Side-chain swaps in a nanobody against thymidylate kinase

Target, thymidylate kinase: MPAHAPDFLVLLGADYAGKSTAMARLRHTAPADTADTADTAGAGTGPRRRTLSTDEDFLAPQHQLLNRLRRDVVKDVAANEQAYSPDFLATLLQSAAVHLRDEILRDPAAPAVVDSYYYKLLAKCRLAGARDNSLFAWWRSFPQPRRVIYLQVSPSSAWRRAGHGRALNRLEYYGPRPTLDGFTRYQDDLAKTMHDEIAHLPVTVVDEHPDPRATAQAIQKVIDHELG

Starting nanobody, numbered sequentially along its chain: EVQLVESGGGLVQPGGSLRLSCTTSTSLSSIEEIGWYRQAPGKQRELVASIKNDGSTKYADSMKGRFTISRDNARNTVFLEMNNLTTEDTAVYYCNAFLRVAEGVEQNYWGQGTQVTVSS

None of these binders has been made or tested; all structures and binding effects are computed predictions.

Problem 1. Should Gly104 to Lys and Asn108 to Asp, both in the nanobody's CDR3 loop, go forward in affinity maturation?

Solution. No; they are predicted to undermine binding severely. Originally, Gly104 and Asn108 form backbone hydrogen bonds with the target's Asp207 and Val203, respectively. The variant has no reliable pose, and neither swap can be blamed individually.

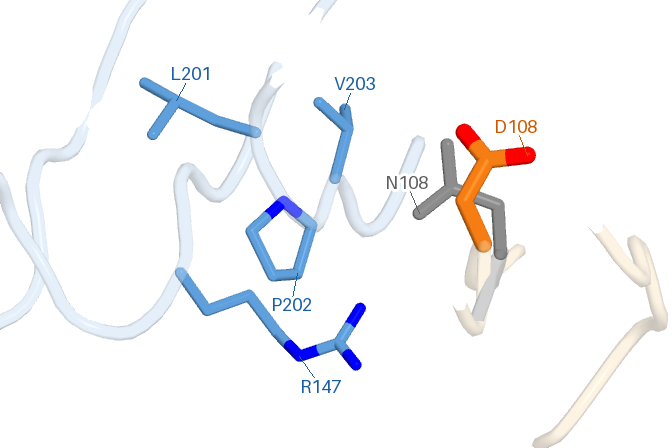
Asn108 to Asp, overlaid on the earlier pose near the target's Arg147 and Val203, with the old side chain gray, the new one orange and target residues blue. The close-ups each come from a single predicted structure, whose polar contacts are dashed; only those that persist from model to model count as bonds in the text.

Problem 2. Which direction does binding move with Gly104 to Asp alone?

Solution. Sharply downward, by prediction, with no dependable pose. Since this position bonds to the backbone of the target's Asp207, repulsion between two carboxylates is a plausible cause.

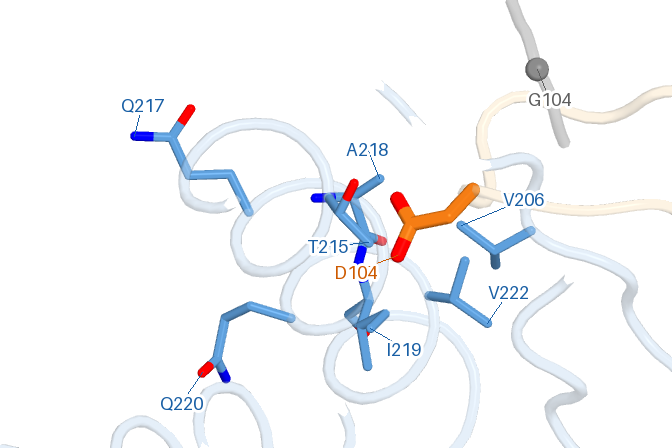
Gly104 to Asp, overlaid on the earlier pose near the target's Val206 and Ala218.

Problem 3. Good or bad for binding: Gly104 to Asp with Gln107 to Glu?

Solution. Very bad, as modelled. Gln107 originally hydrogen-bonds to the target's Thr204 and rests against its Arg147. Glutamate might pair with that arginine, but no convincing pose emerges, so it evidently does not rescue Asp104.

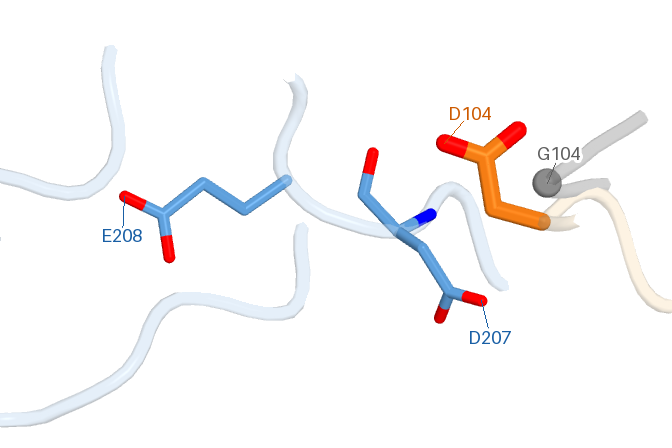
Gly104 to Asp, overlaid on the earlier pose near the target's Asp207 and Glu208.

Problem 4. Does the variant with Val105 to Tyr and Glu106 to Tyr bind less or more avidly than the working design?

Solution. Less avidly, the prediction says. Val105 lies against the target's Val206, while Glu106 pairs backbones with the target's Val205. Two large rings may be hard to fit along this strand, though the variant's placement is too uncertain to tell.

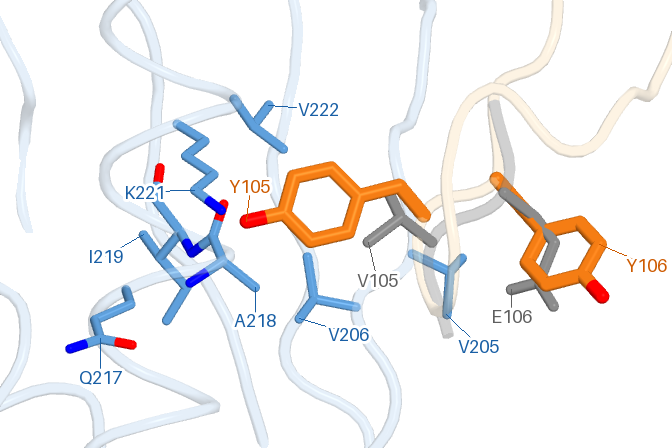
Val105 to Tyr and Glu106 to Tyr, overlaid on the earlier pose near the target's Val205, Val206 and Val222.

Problem 5. Does binding survive Gly104 to Tyr intact?

Solution. No, it is predicted to weaken greatly, and the pose is unresolved. Tyrosine is uncharged, so repulsion between like charges cannot explain this loss. Its rigid ring may fit poorly beside the target's Asp207.

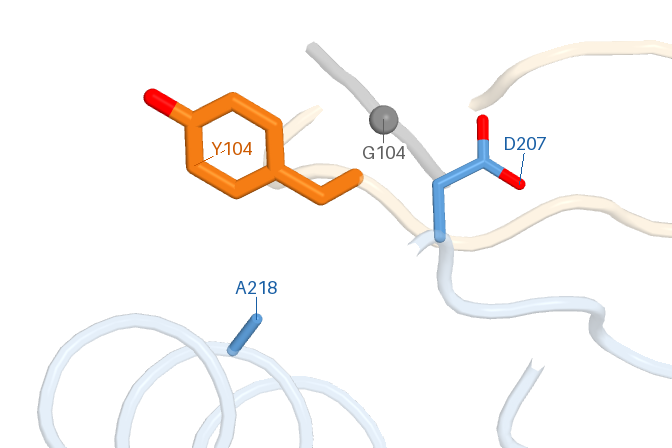
Gly104 to Tyr, overlaid on the earlier pose near the target's Asp207 and Ala218.

Problem 6. Weaker or stronger: the binder with Asn108 to Pro and Tyr109 to Glu?

Solution. Much weaker in the model, with no trustworthy pose. Proline lacks an amide hydrogen and could disrupt Asn108's backbone pairing with the target's Val203. Tyr109 only grazes the target's Arg147, and the effect of replacing it cannot be separated out. The starting sequence remains the working design.

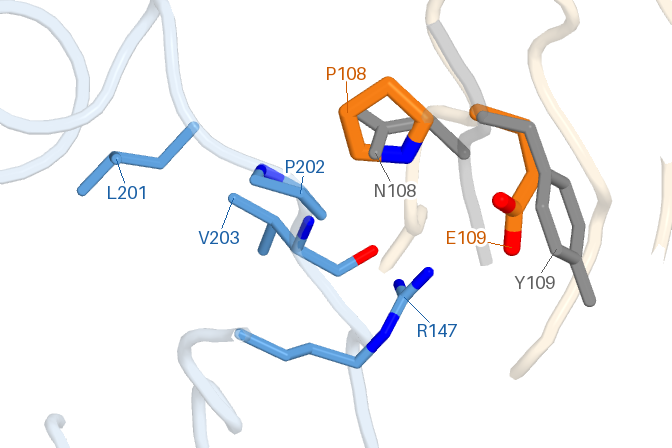
Asn108 to Pro and Tyr109 to Glu, overlaid on the earlier pose near the target's Arg147 and Val203.

Problem 7. Should Tyr109 to His go forward in affinity maturation?

Solution. Yes; it is predicted to boost binding. Histidine turns tyrosine's glancing contact with the target's Arg147 into a hydrogen bond, probably by accepting it at a ring nitrogen. The gain comes despite the binder's Glu1 approaching the target's like-charged Glu226. His109 joins the working design.

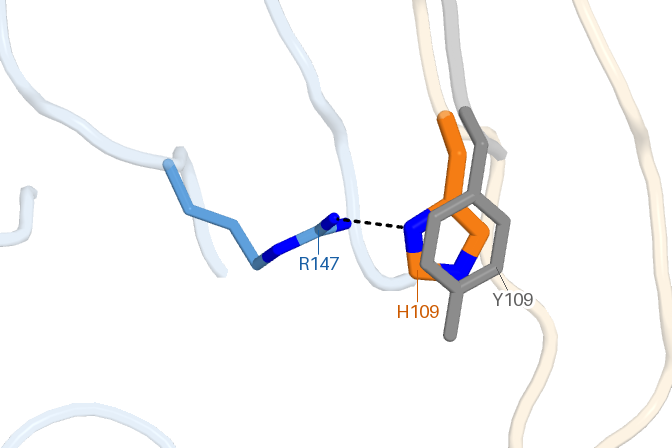
Tyr109 to His, beside the target's Arg147.

Problem 8. Which direction does binding move with Glu106 to Gln and Gln107 to Tyr?

Solution. Downward, by prediction. Gln106 replaces a like-charge encounter with the target's Asp207 with a hydrogen bond, which looks helpful. However, Tyr107 lies against the target's Arg147 and Thr204 without glutamine's hydrogen bond to Thr204, and the binder's Asn108 and His109 lose their bonds to Arg147. These losses may outweigh the gain.

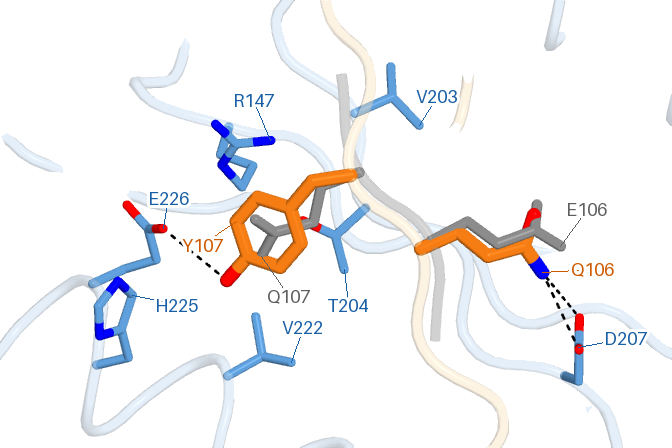
Glu106 to Gln and Gln107 to Tyr, near the target's Arg147, Thr204 and Asp207.

Problem 9. Good or bad for binding: Val105 to Leu with Glu106 to Arg?

Solution. Good, as modelled. Leucine keeps valine's contact with the target's Val206 and also reaches helical Val222. Arg106 retains the backbone pairing with the target's Val205, packs against it, and replaces repulsion from Asp207 with a salt bridge. The binder's Arg100 now bridges to that aspartate too, although Asn108 and His109 lose their bonds to the target's Arg147. Both swaps look suitable, and they enter the working design together.

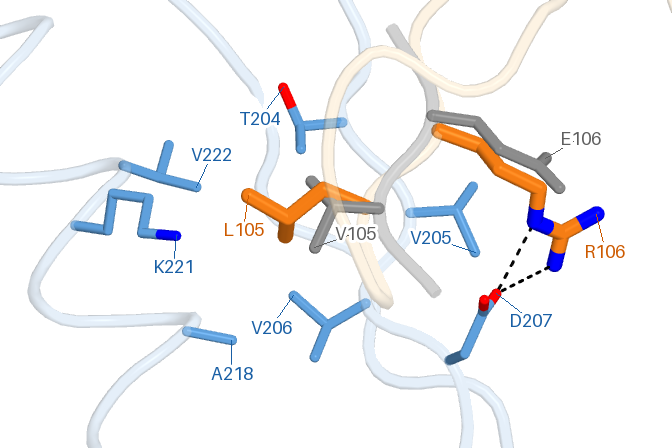
Val105 to Leu and Glu106 to Arg, near the target's Val206, Asp207 and Val222.

Problem 10. Does the Asn108 to Asp variant bind less or more avidly than the working design?

Solution. About equally avidly, the prediction says. Aspartate keeps the hydrogen bonds to the target's Val203 and gains a salt bridge with its Arg147, but loses asparagine's bond to the target's Leu201 backbone. The changes may cancel, and Asn108 stays. This tolerance points toward Lys104 as the trouble in round 1, although the surrounding sequence has changed.

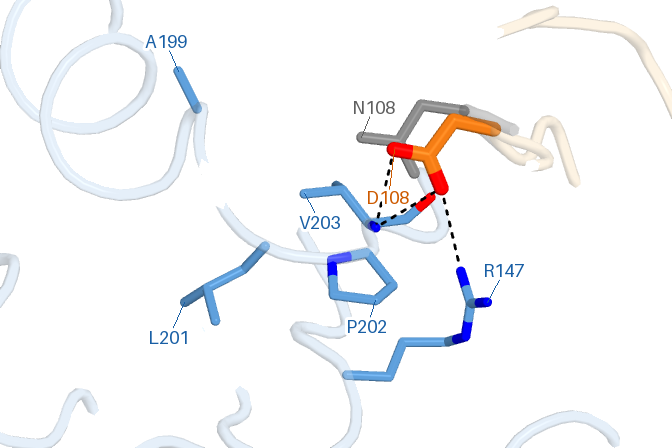
Asn108 to Asp, near the target's Arg147, Leu201 and Val203.

Problem 11. Does binding survive Asn108 to Val intact?

Solution. Yes, it is predicted to stay about level. Valine gives up asparagine's side-chain hydrogen bonds but preserves packing and backbone pairing with the target's Val203, suggesting that the backbone matters more here. Elsewhere, the binder's Gln107 loses the target's Thr204, while Leu105 gains the target's Lys221. The working design is unchanged.

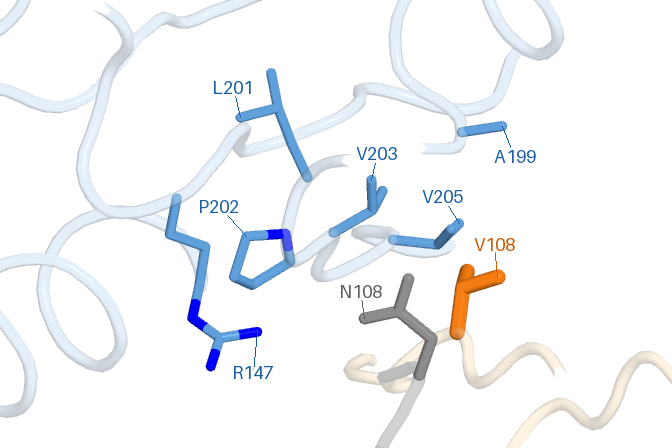
Asn108 to Val, near the target's Pro202 and Val203.

Problem 12. Weaker or stronger: the binder with Phe98 to Trp and Gly104 to Leu?

Solution. Stronger in the model. In CDR3, Phe98 touches the target's Val205, whereas the broader tryptophan covers Val203 too. Leu104 keeps glycine's backbone bond and adds packing against the target's Asp207, His209, Ala214 and Ala218. More buried nonpolar surface probably helps, though the credit cannot be divided. Position 104 can take a side chain after all, at least in this sequence. Both swaps are kept.

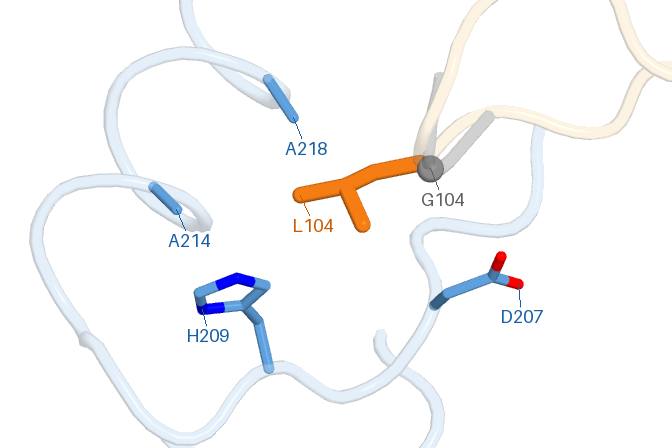
Gly104 to Leu, near the target's Asp207, His209, Ala214 and Ala218.

Problem 13. Should Gln107 to Tyr and Asn108 to Phe go forward in affinity maturation?

Solution. No; they are predicted to undermine binding badly. Tyr107 rests on the target's Arg147 and again forfeits the hydrogen bond to Thr204. Phe108 keeps the backbone pairing with the target's Val203 but loses asparagine's side-chain bonds. The framework's Trp110 also lets go of the target's His200 and Leu201, suggesting that the two rings unsettle their neighbors.

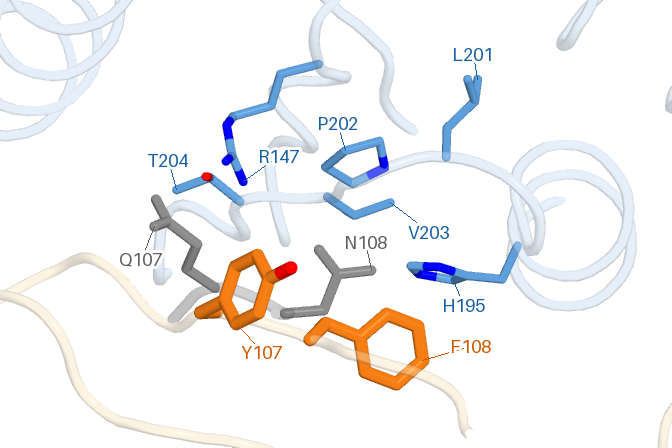
Gln107 to Tyr and Asn108 to Phe, near the target's Arg147, Val203 and Thr204.

Problem 14. Which direction does binding move with Trp98 to Met and Asn108 to Glu?

Solution. Downward, by prediction. Methionine touches the target's Val205 but no longer Val203. Glu108 keeps its backbone pairing, yet loses asparagine's side-chain bonds and forms no salt bridge. The framework's Arg45 and Trp110 both leave the target's His200. Several small losses may add up, and neither swap is kept.

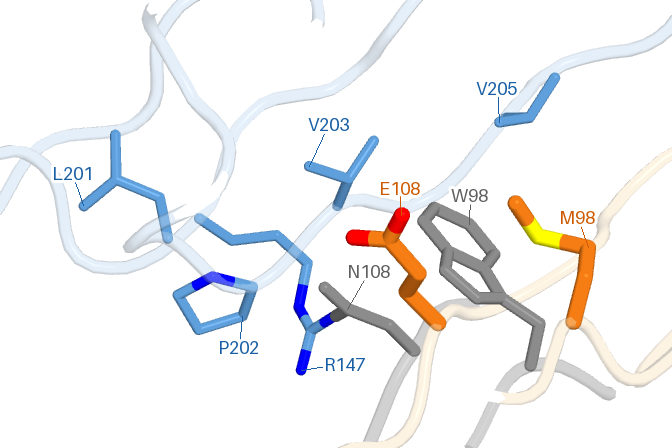
Trp98 to Met and Asn108 to Glu, near the target's Val203 and Val205.

Problem 15. Good or bad for binding: Leu105 to Ser with Arg106 to Glu?

Solution. Very bad, as modelled, with no credible pose. In the working design, Leu105 nestles among the target's Thr204, Val206, Ala218 and Val222, a patch that small, polar serine would probably cover poorly. Glu106 would also replace the salt bridge to the target's Asp207 with repulsion.

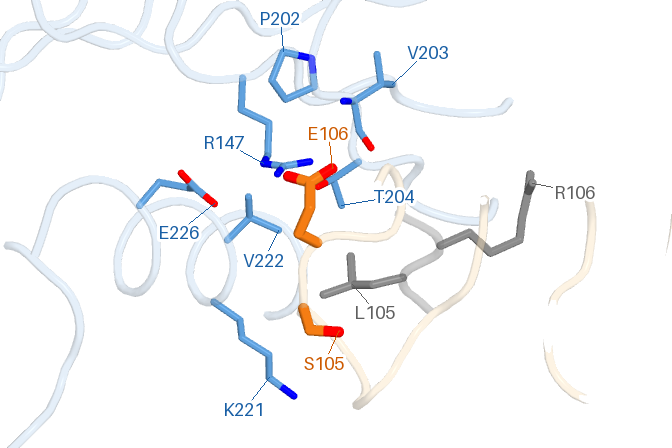
Leu105 to Ser and Arg106 to Glu, overlaid on the earlier pose near the target's Thr204 and Val222.

Problem 16. Does the variant with Trp98 to Phe and Leu105 to Val bind less or more avidly than the working design?

Solution. About equally avidly, the prediction says. Phe98 retains only the target's Val205, and Val105 only its Val222. The reduced packing does not explain the level result, but both positions seem to accept these smaller hydrophobic residues. Trp98 and Leu105 stay.

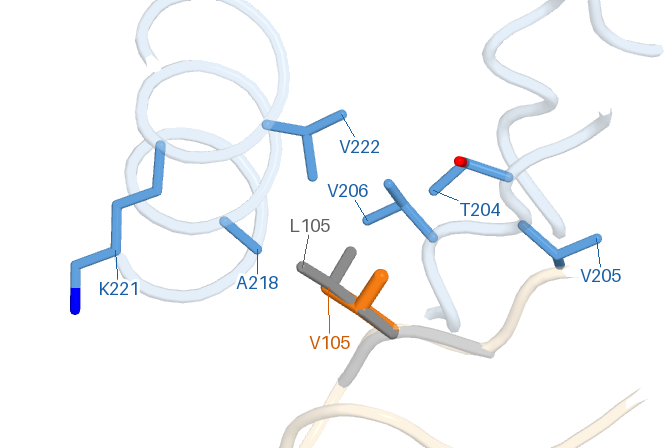
Leu105 to Val, near the target's Val206, Ala218 and Val222.

Problem 17. Does binding survive Leu104 to Asn intact?

Solution. Yes, it is predicted to hold about steady. Asparagine keeps the backbone bond to the target's Asp207 but loses leucine's packing, so that packing appears dispensable and may not explain round 12. Asparagine resembles the aspartate of round 2 without its charge, which fits the repulsion idea, though the two sit in different sequences. Leu104 stays.

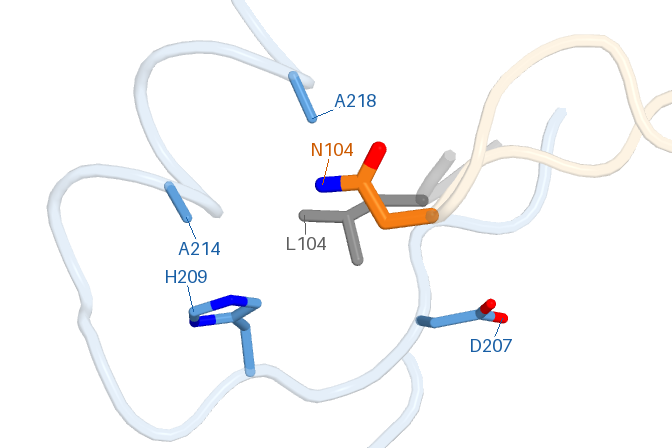
Leu104 to Asn, near the target's Asp207, His209, Ala214 and Ala218.

The best design overall comes from round 12 and carries Trp98, Leu104, Leu105, Arg106 and His109. Its interface is confidently modelled, and it is predicted to bind far better than the starting nanobody.

Final design: EVQLVESGGGLVQPGGSLRLSCTTSTSLSSIEEIGWYRQAPGKQRELVASIKNDGSTKYADSMKGRFTISRDNARNTVFLEMNNLTTEDTAVYYCNAWLRVAELLRQNHWGQGTQVTVSS

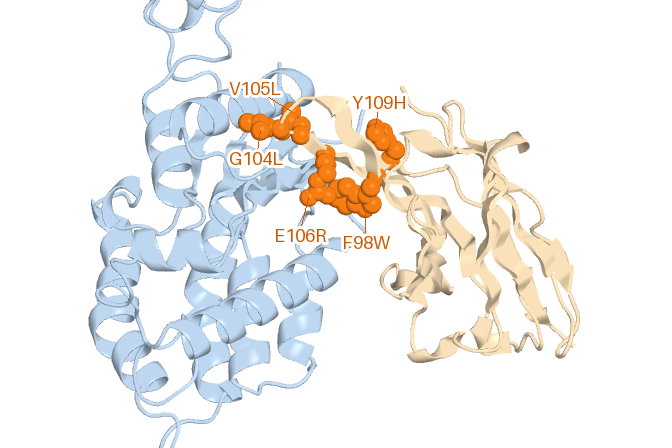
The whole final complex, with the target pale blue, the binder pale orange and side chains that differ from the start shown as orange spheres.

For this target, the predictions favor a CDR3 that runs along the stretch from Val203 to Asp207, held by backbone hydrogen bonds from binder positions 104, 106 and 108. They favor arginine at 106, joining the binder's Arg100 opposite the target's Asp207, along with leucine or valine at 105 and tryptophan or phenylalanine at 98 to cover nonpolar surface. Position 104 takes leucine or asparagine, 107 does best as glutamine facing the target's Thr204, and 108 accepts asparagine, aspartate or valine. Histidine is favored over tyrosine at 109, although its hydrogen bond does not persist. The framework's Arg45 and Trp110 add contacts around the target's His200.

The predictions argue against aspartate or tyrosine at 104 and against acidic side chains near the target's Asp207 generally. Lysine at 104, serine at 105, tyrosine at 105 through 107, and proline, phenylalanine or glutamate at 108 also deserve caution, though each appears only in paired swaps.